An arginine sits among the phenylalanines, leucines and valines on the strands of our target, a DUF1508 domain-containing protein from Crocosphaera. Its long side chain offers a binder both a stalk to lean on and a charged tip that donates hydrogen bonds.

Here is the target: MSSFRVHSLIVCPKHLLLVFYTDRRAYQFRVVNNQGKIFGTTEIFYTENAAENAARKCLVEQNL

And here is the starting binder, a nanobody of 118 residues: EVQLVESGGRLVRTGGSLRLSCAASGSISSLIFMGWFRQAPGKEREVVALILSDDGKPWHADFVKGRFTISRDNAKNTVYLQMNSLKPEDTAVYYCAAIDERDDGIYWGQGTQVTVSS

This is the structural model for those sequences.
């Protein structure tokens, strides 16, 4: 049950943003800053757009 | 739990080549990607290259394109960074990193020092 599929990988100078789909039939996101600190969680989203919106909101909140 | 062990860092001359290795062990079946970051003294850690676990697609930072190549040996659960045309500005501690779908954090290796002399 460890299968997943990466939908978006965006790499910027100050962070990287990852949106992926798992065999739990849901999306997750992770945002990693240039210090190696990670934002986002194992929280699930039911659409790619919801996960992308959450990830981008996280970028704004963390001033990335 | 995941353990990452880097090796291969050493002193090389400008224009030289070096290959770094990162062996992954433990509960590695749910890793999303593995990759390389680097940190020079007094500078921020920066992403160098990543390789996705689902299809093995590589990504390289613009400052290393054409010079560095990330690759993976799935049988050994090992990721490599082939570093060619090395420059003094490539001098840094290179860290292997991985993200797991089940965890909120990054797994880091211990780091391996690469020093490029003129």

Nothing here is measured in a lab: structures and binding effects alike are computational predictions. Numbering runs sequentially along each chain and follows no antibody scheme. Each design is built on, and compared with, the best so far, which we call the parent.

## Design 1: L31I+I32N

In the binder's CDR1 loop, L31 grazes target F4, while I32 nestles against target F4, L18 and F20. Is L31I+I32N bad news for binding? Yes, it is predicted to be, so the starting design stays. No reliable pose emerges. A polar asparagine plausibly suits that oily patch poorly, though the two changes are not separated here.

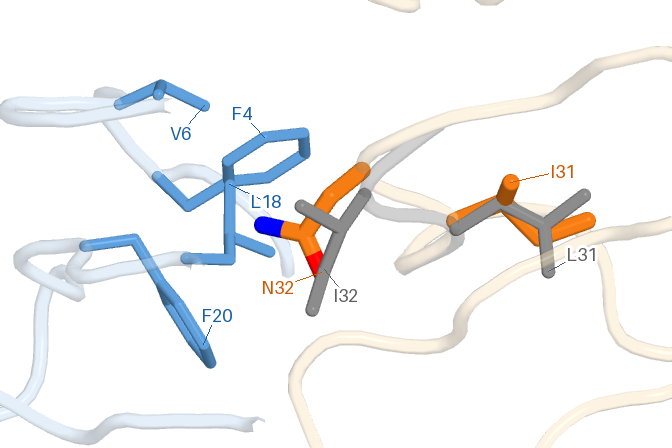
L31I+I32N laid onto the parent's pose, with old side chains in gray, new ones in orange, and target F4, V6, L18 and F20 in blue. Here and below, any dashes link polar atoms that lie close in one sampled model; the description keeps to bonds found in a majority of the models.

## Design 2: S29Q+I32W

Binder S29 has no lasting partner, unlike I32 on its hydrophobic patch. Is binding enhanced by S29Q+I32W? No, predicted binding is diminished. The pose is again too uncertain to read, but tryptophan may simply be too bulky for the space isoleucine fills.

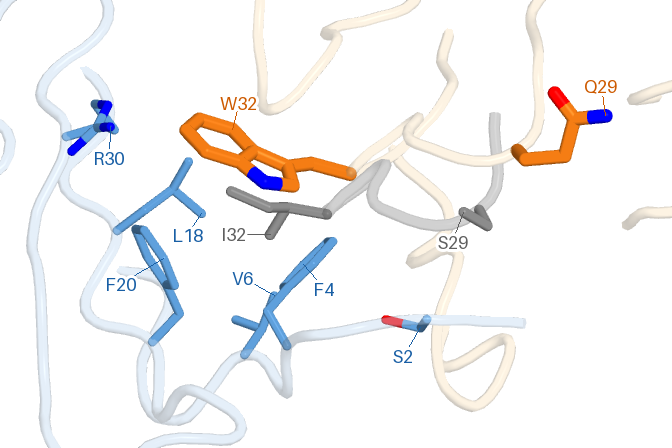
S29Q+I32W with target residues including F4, L18 and F20.

## Design 3: E101W

In CDR3, E101 lies against target F20 and hydrogen-bonds through its backbone to target R30. Is the nanobody a worse binder after E101W? No, it is predicted to bind far better, and this becomes the parent.

The tryptophan keeps the backbone bond, spreads across target F4, F20 and T22, and hydrogen-bonds to target S3. Among other adjustments, binder R102 gains a salt bridge to target D23, while binder D103 loses its backbone bond to target R30. A broad aromatic ring likely covers the phenylalanines much better than a charged glutamate can.

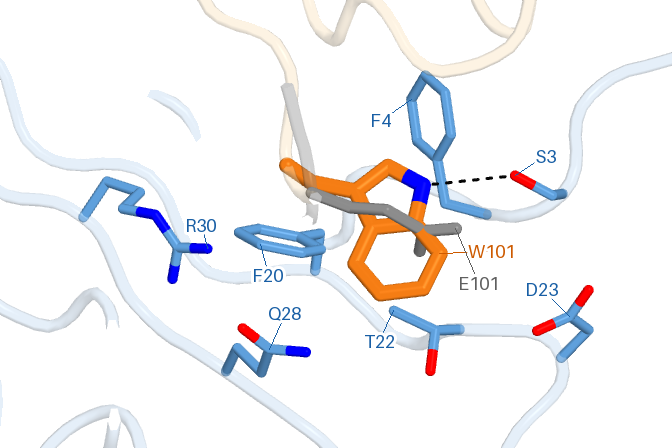
E101W with target residues including S3, F4, F20, T22 and R30.

## Design 4: L52K

L52, in CDR2, rests on target V6. Would L52K compromise the binder's hold? Yes, the prediction is a weaker hold. Lysine reaches target V6 and L9, but binder I32 loses target F4 and binder W101 loses its bond to target S3. Placing a charge between greasy side chains probably costs more than the extra reach returns.

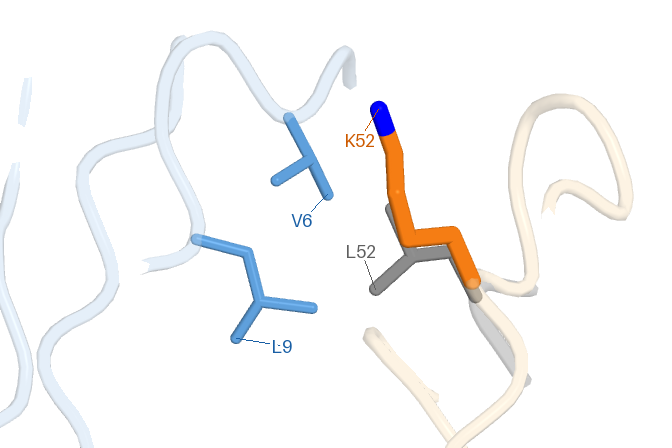
L52K beside target V6 and L9.

## Design 5: L50M+D104I

Binder L50 touches target L9 from CDR2, and D104 in CDR3 hydrogen-bonds to target T41. Does L50M+D104I spell bad news? Yes, computed binding is worse. Methionine moves over to target L16, and isoleucine still meets T41 but cannot make the side-chain bond. Binder contacts with target V11 and N34 also go. Either change could be responsible.

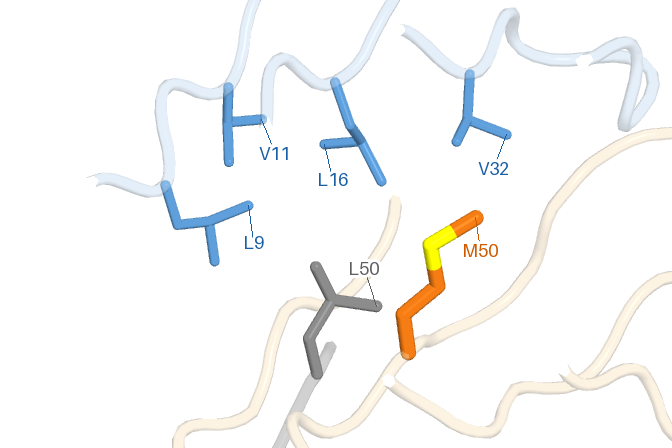
L50M among target L9, V11, L16 and V32.

## Design 6: S29G

In this parent, S29 only brushes target S3 and F4. Does S29G enhance binding? No, predicted binding is essentially unaltered, and the serine stays. Glycine still skims target S3, and binder I99 picks up target V32. The serine side chain seems to contribute little.

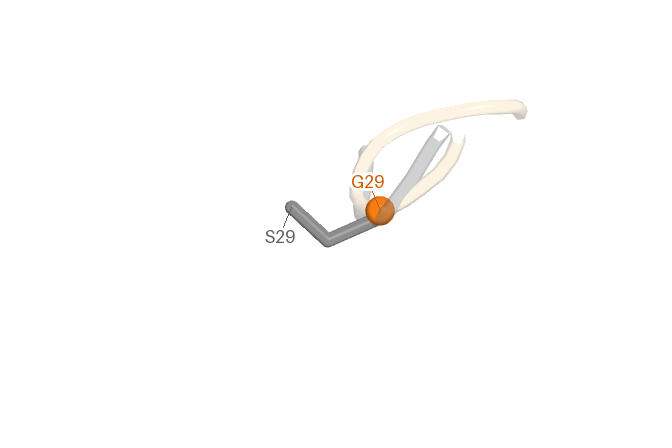
S29G, with no target residue near enough to draw.

## Design 7: D103W

D103 in CDR3 makes only glancing contact with target R30 and T41. Is the D103W design a worse binder than its parent? Yes, it is expected to bind worse. The new residue bonds to target R30 through its backbone, but its ring finds no steady packing. Meanwhile the salt bridge from binder R102 to target D23 disappears, as does the contact of binder I32 with target L18. The added bulk may unsettle its neighbors.

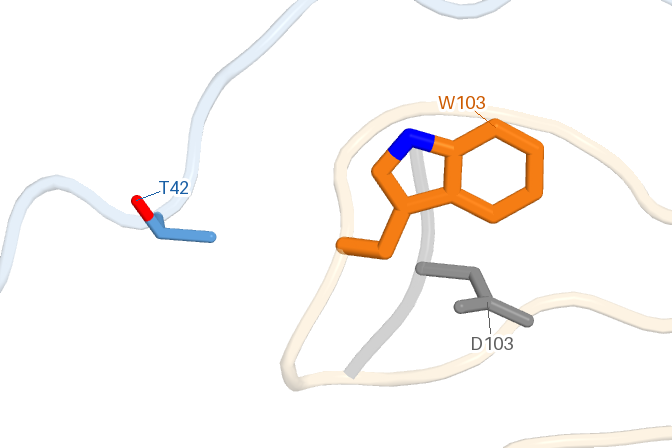
D103W near target T42.

## Design 8: L52R+W101L

Binder L52 sits on target V6, and W101 covers target F4, F20 and T22. Would L52R+W101L loosen the grip? Yes, the modelled grip loosens. Arginine bonds to the backbone of target V6, and leucine touches target F4, L18, F20 and R30. But the binder shifts, pulling its I32 off target L18 and F20. Both the new charge and the missing ring are plausible causes.

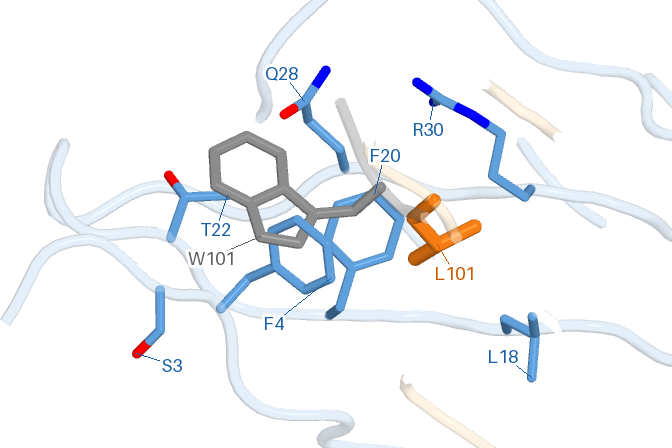
W101L with target residues including F4, L18, F20 and R30.

## Design 9: I32M

Binder I32 fits against target F4, L18 and F20. Is I32M bad news for binding? No, the prediction is neither good nor bad, so isoleucine remains. Methionine meets the same partners, although the salt bridge to target D23 and the contact of binder W59 with target L9 drop out. The patch apparently accepts another nonpolar side chain of similar size.

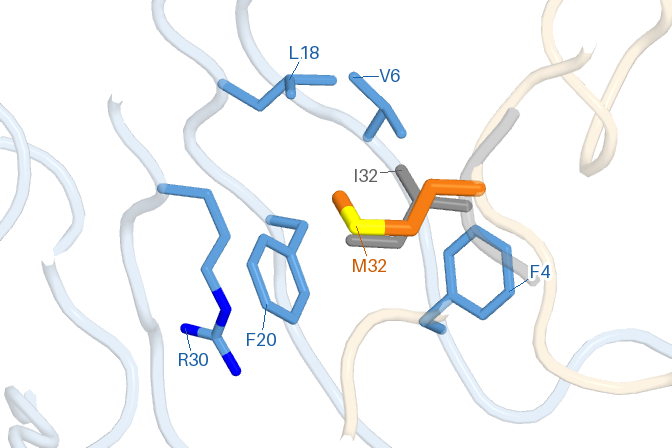
I32M with target F4, V6, L18, F20 and R30.

## Design 10: L52W+S53Q

Next to binder L52 and its partner, target V6, binder S53 just reaches target F4. Is binding enhanced by L52W+S53Q? No, it is computed to diminish. Tryptophan spans target V6, L9 and L18, while glutamine stays peripheral. The nanobody repositions, and its I32 and F33 lose target L18 and L16, respectively. The larger ring may win its contacts at CDR1's expense.

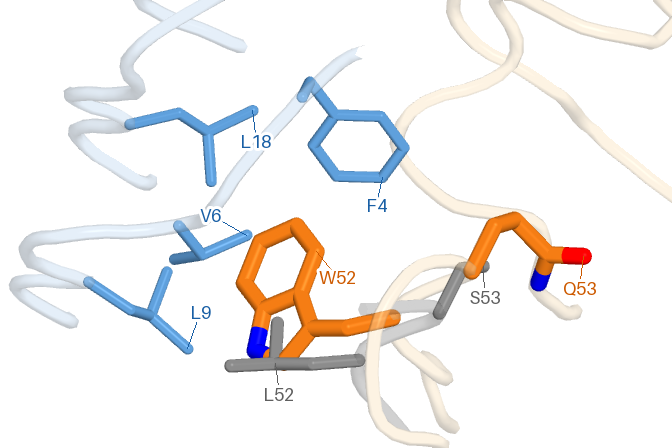
L52W+S53Q with target F4, V6, L9 and L18.

## Design 11: D104N+I106T

In CDR3, D104 bonds to target T41, and I106 lies against target G36 and I38. Does D104N+I106T make a worse binder? No, it is predicted to bind better, and both changes carry forward.

Asparagine hydrogen-bonds to target R30 while still touching T41, and threonine bonds to the backbone of target G36. Binder W101 gives up its bond to target S3. Small, neutral polar groups seem to suit this stretch, though neither change can claim the gain alone.

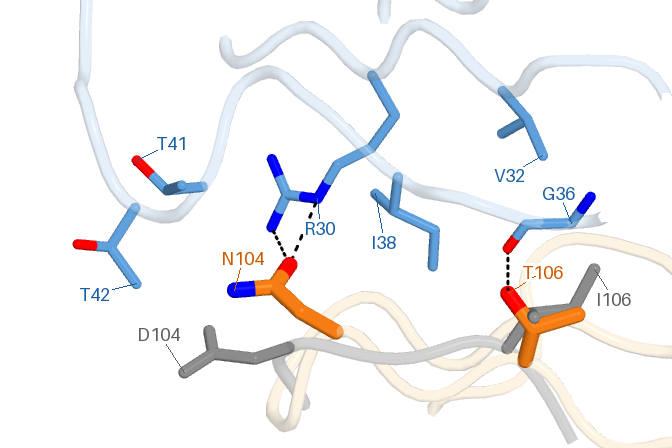
D104N+I106T with target residues including R30, G36, I38 and T41.

## Design 12: L52I

Binder L52 still leans on target V6. Would L52I compromise the hold? Yes, the hold is expected to weaken. Isoleucine touches the same valine, so the contacts do not explain the loss. Perhaps branching closer to the backbone fits less comfortably.

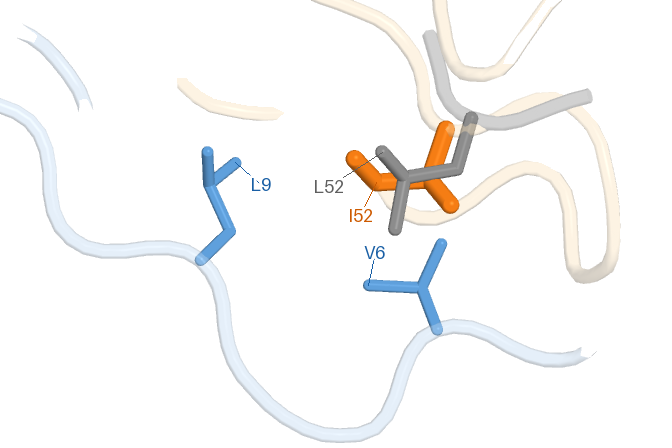
L52I beside target V6 and L9.

## Design 13: S53I+W59L

In CDR2, S53 skims target F4, and W59 lies across target L9 and V11. Is S53I+W59L bad news? Yes, very: predicted binding is far worse. Isoleucine finds no steady partner. Leucine keeps the tryptophan's partners, but binder V47 and L50 lose target V11 and L9, respectively. The big ring may help hold this cluster together, although S53I could share the blame.

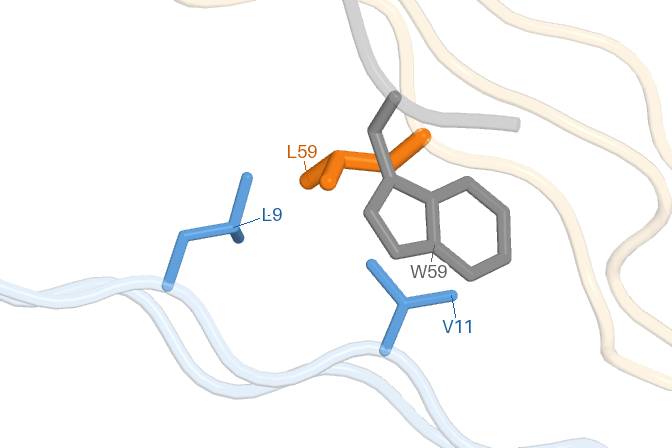
W59L against target L9 and V11.

## Design 14: I99L

I99 in CDR3 now touches just target I38. Does I99L enhance binding? Yes, modelled binding is enhanced, giving us a new parent. Leucine reaches target R30 as well as I38. Binder N104 also gains target I38, and binder F37 meets target N34 as binder E44 loses its bond there. Moving the branch outward probably helps the side chain settle against the arginine.

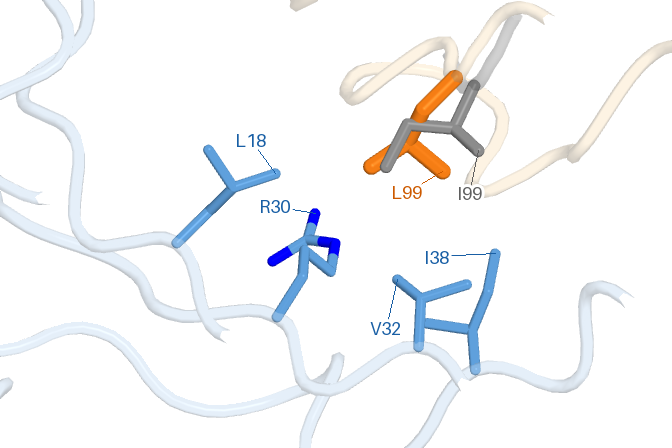
I99L among target L18, R30, V32 and I38.

## Design 15: N104M

Binder N104 hydrogen-bonds to target R30 and rests on target I38. Is the nanobody a worse binder after N104M? Yes, it is computed to bind worse. Methionine lies against target R30 and T41, but the hydrogen bond is gone. As with the earlier pair containing D104I, nonpolar contact looks like a poor substitute for a polar one here.

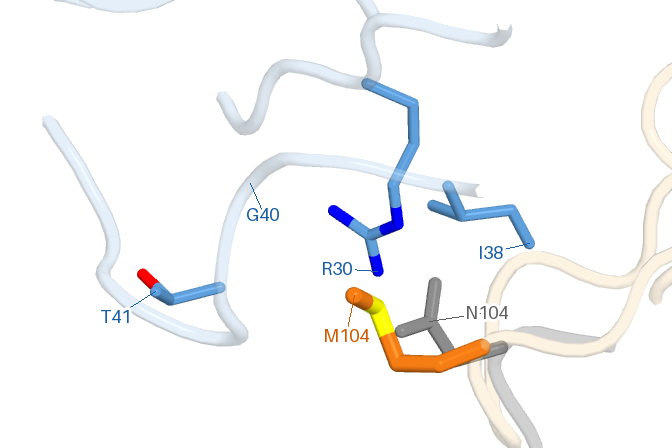
N104M with target R30, I38, G40 and T41.

## Design 16: L31I+S53L

Binder L31 and S53 both sit at the fringe of target F4. Would L31I+S53L compromise the hold? Unlikely: it is predicted to tighten, and the pair joins the parent. Both new side chains still only graze F4, while binder S29 gains a backbone hydrogen bond to target S3. The benefit may come indirectly, through loop shape, and cannot be assigned to either change.

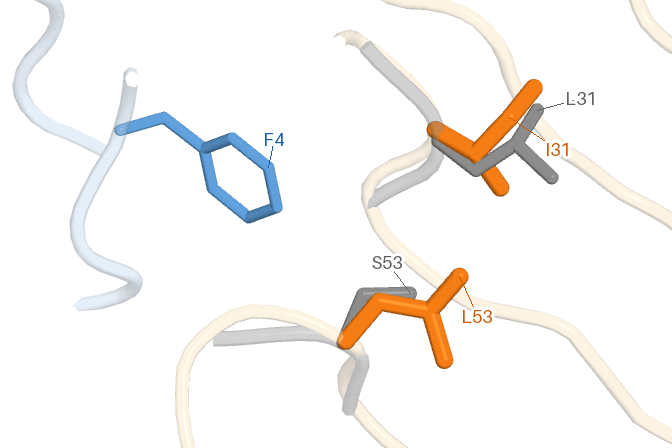
L31I+S53L near target F4.

## Design 17: I32Y

Binder I32 remains seated on target F4, L18 and F20. Is I32Y bad news for binding? Yes, predicted binding is far worse. Tyrosine hydrogen-bonds to target R30 but leaves F20, and the whole binder moves, losing framework contacts with target N34. The ring likely overfills the space, echoing the pair that contained I32W.

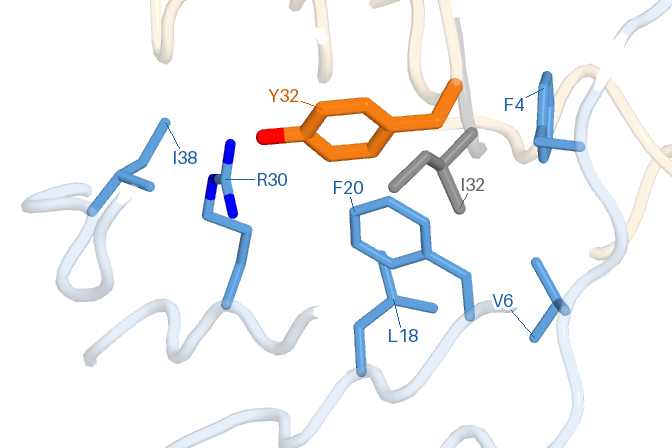
I32Y with target residues including F4, L18, F20 and R30.

## Design 18: W59V+L99I

Binder W59 covers target L9 and V11, while L99 meets target R30, V32 and I38. Is binding enhanced by W59V+L99I? No, it is predicted to be greatly diminished. Both replacements keep the same partners, so those contacts say little about why. L99I undoes an earlier gain, with binder F37 losing target N34, and a small valine probably covers much less surface than tryptophan.

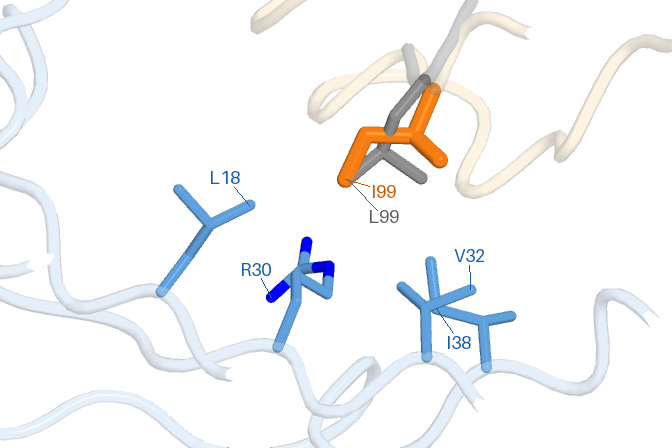
L99I among target L18, R30, V32 and I38.

## What this target wants

The best overall is design 16, which carries L31I+S53L+I99L+E101W+D104N+I106T and is predicted to bind far better than the start, with a confidently modelled interface.

Its sequence is: EVQLVESGGRLVRTGGSLRLSCAASGSISSIIFMGWFRQAPGKEREVVALILLDDGKPWHADFVKGRFTISRDNAKNTVYLQMNSLKPEDTAVYYCAALDWRDNGTYWGQGTQVTVSS

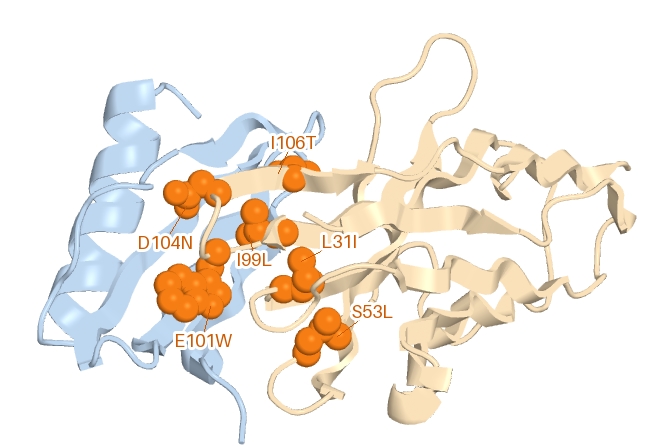
The final complex, with the target in pale blue, the binder in pale orange and side chains that differ from the start as orange spheres.

The predictions favor well-fitted hydrophobic cover for the target's strands. Around target F4 and F20, that means tryptophan at binder position 101, the source of the largest gain, and a medium-sized isoleucine or methionine at 32. Leucine is preferred at binder 52, against target V6, and at binder 99, against target R30, V32 and I38. At both, even isoleucine does worse. Binder W59 looks worth keeping over target L9 and V11, though it is only ever replaced alongside another change.

They also favor compact polar side chains in CDR3: binder N104 and T106, introduced together, bond to target R30 and the backbone of target G36. At the rim, binder I31 and L53 help as a pair despite little direct contact.

The predictions argue against aromatic rings at binder 32 and probably asparagine too, positive charge or extra bulk at 52, smaller side chains at 59, tryptophan at 103, and nonpolar side chains at 104. Several of these make new contacts while established ones vanish elsewhere, so judge each change by what happens across the whole interface.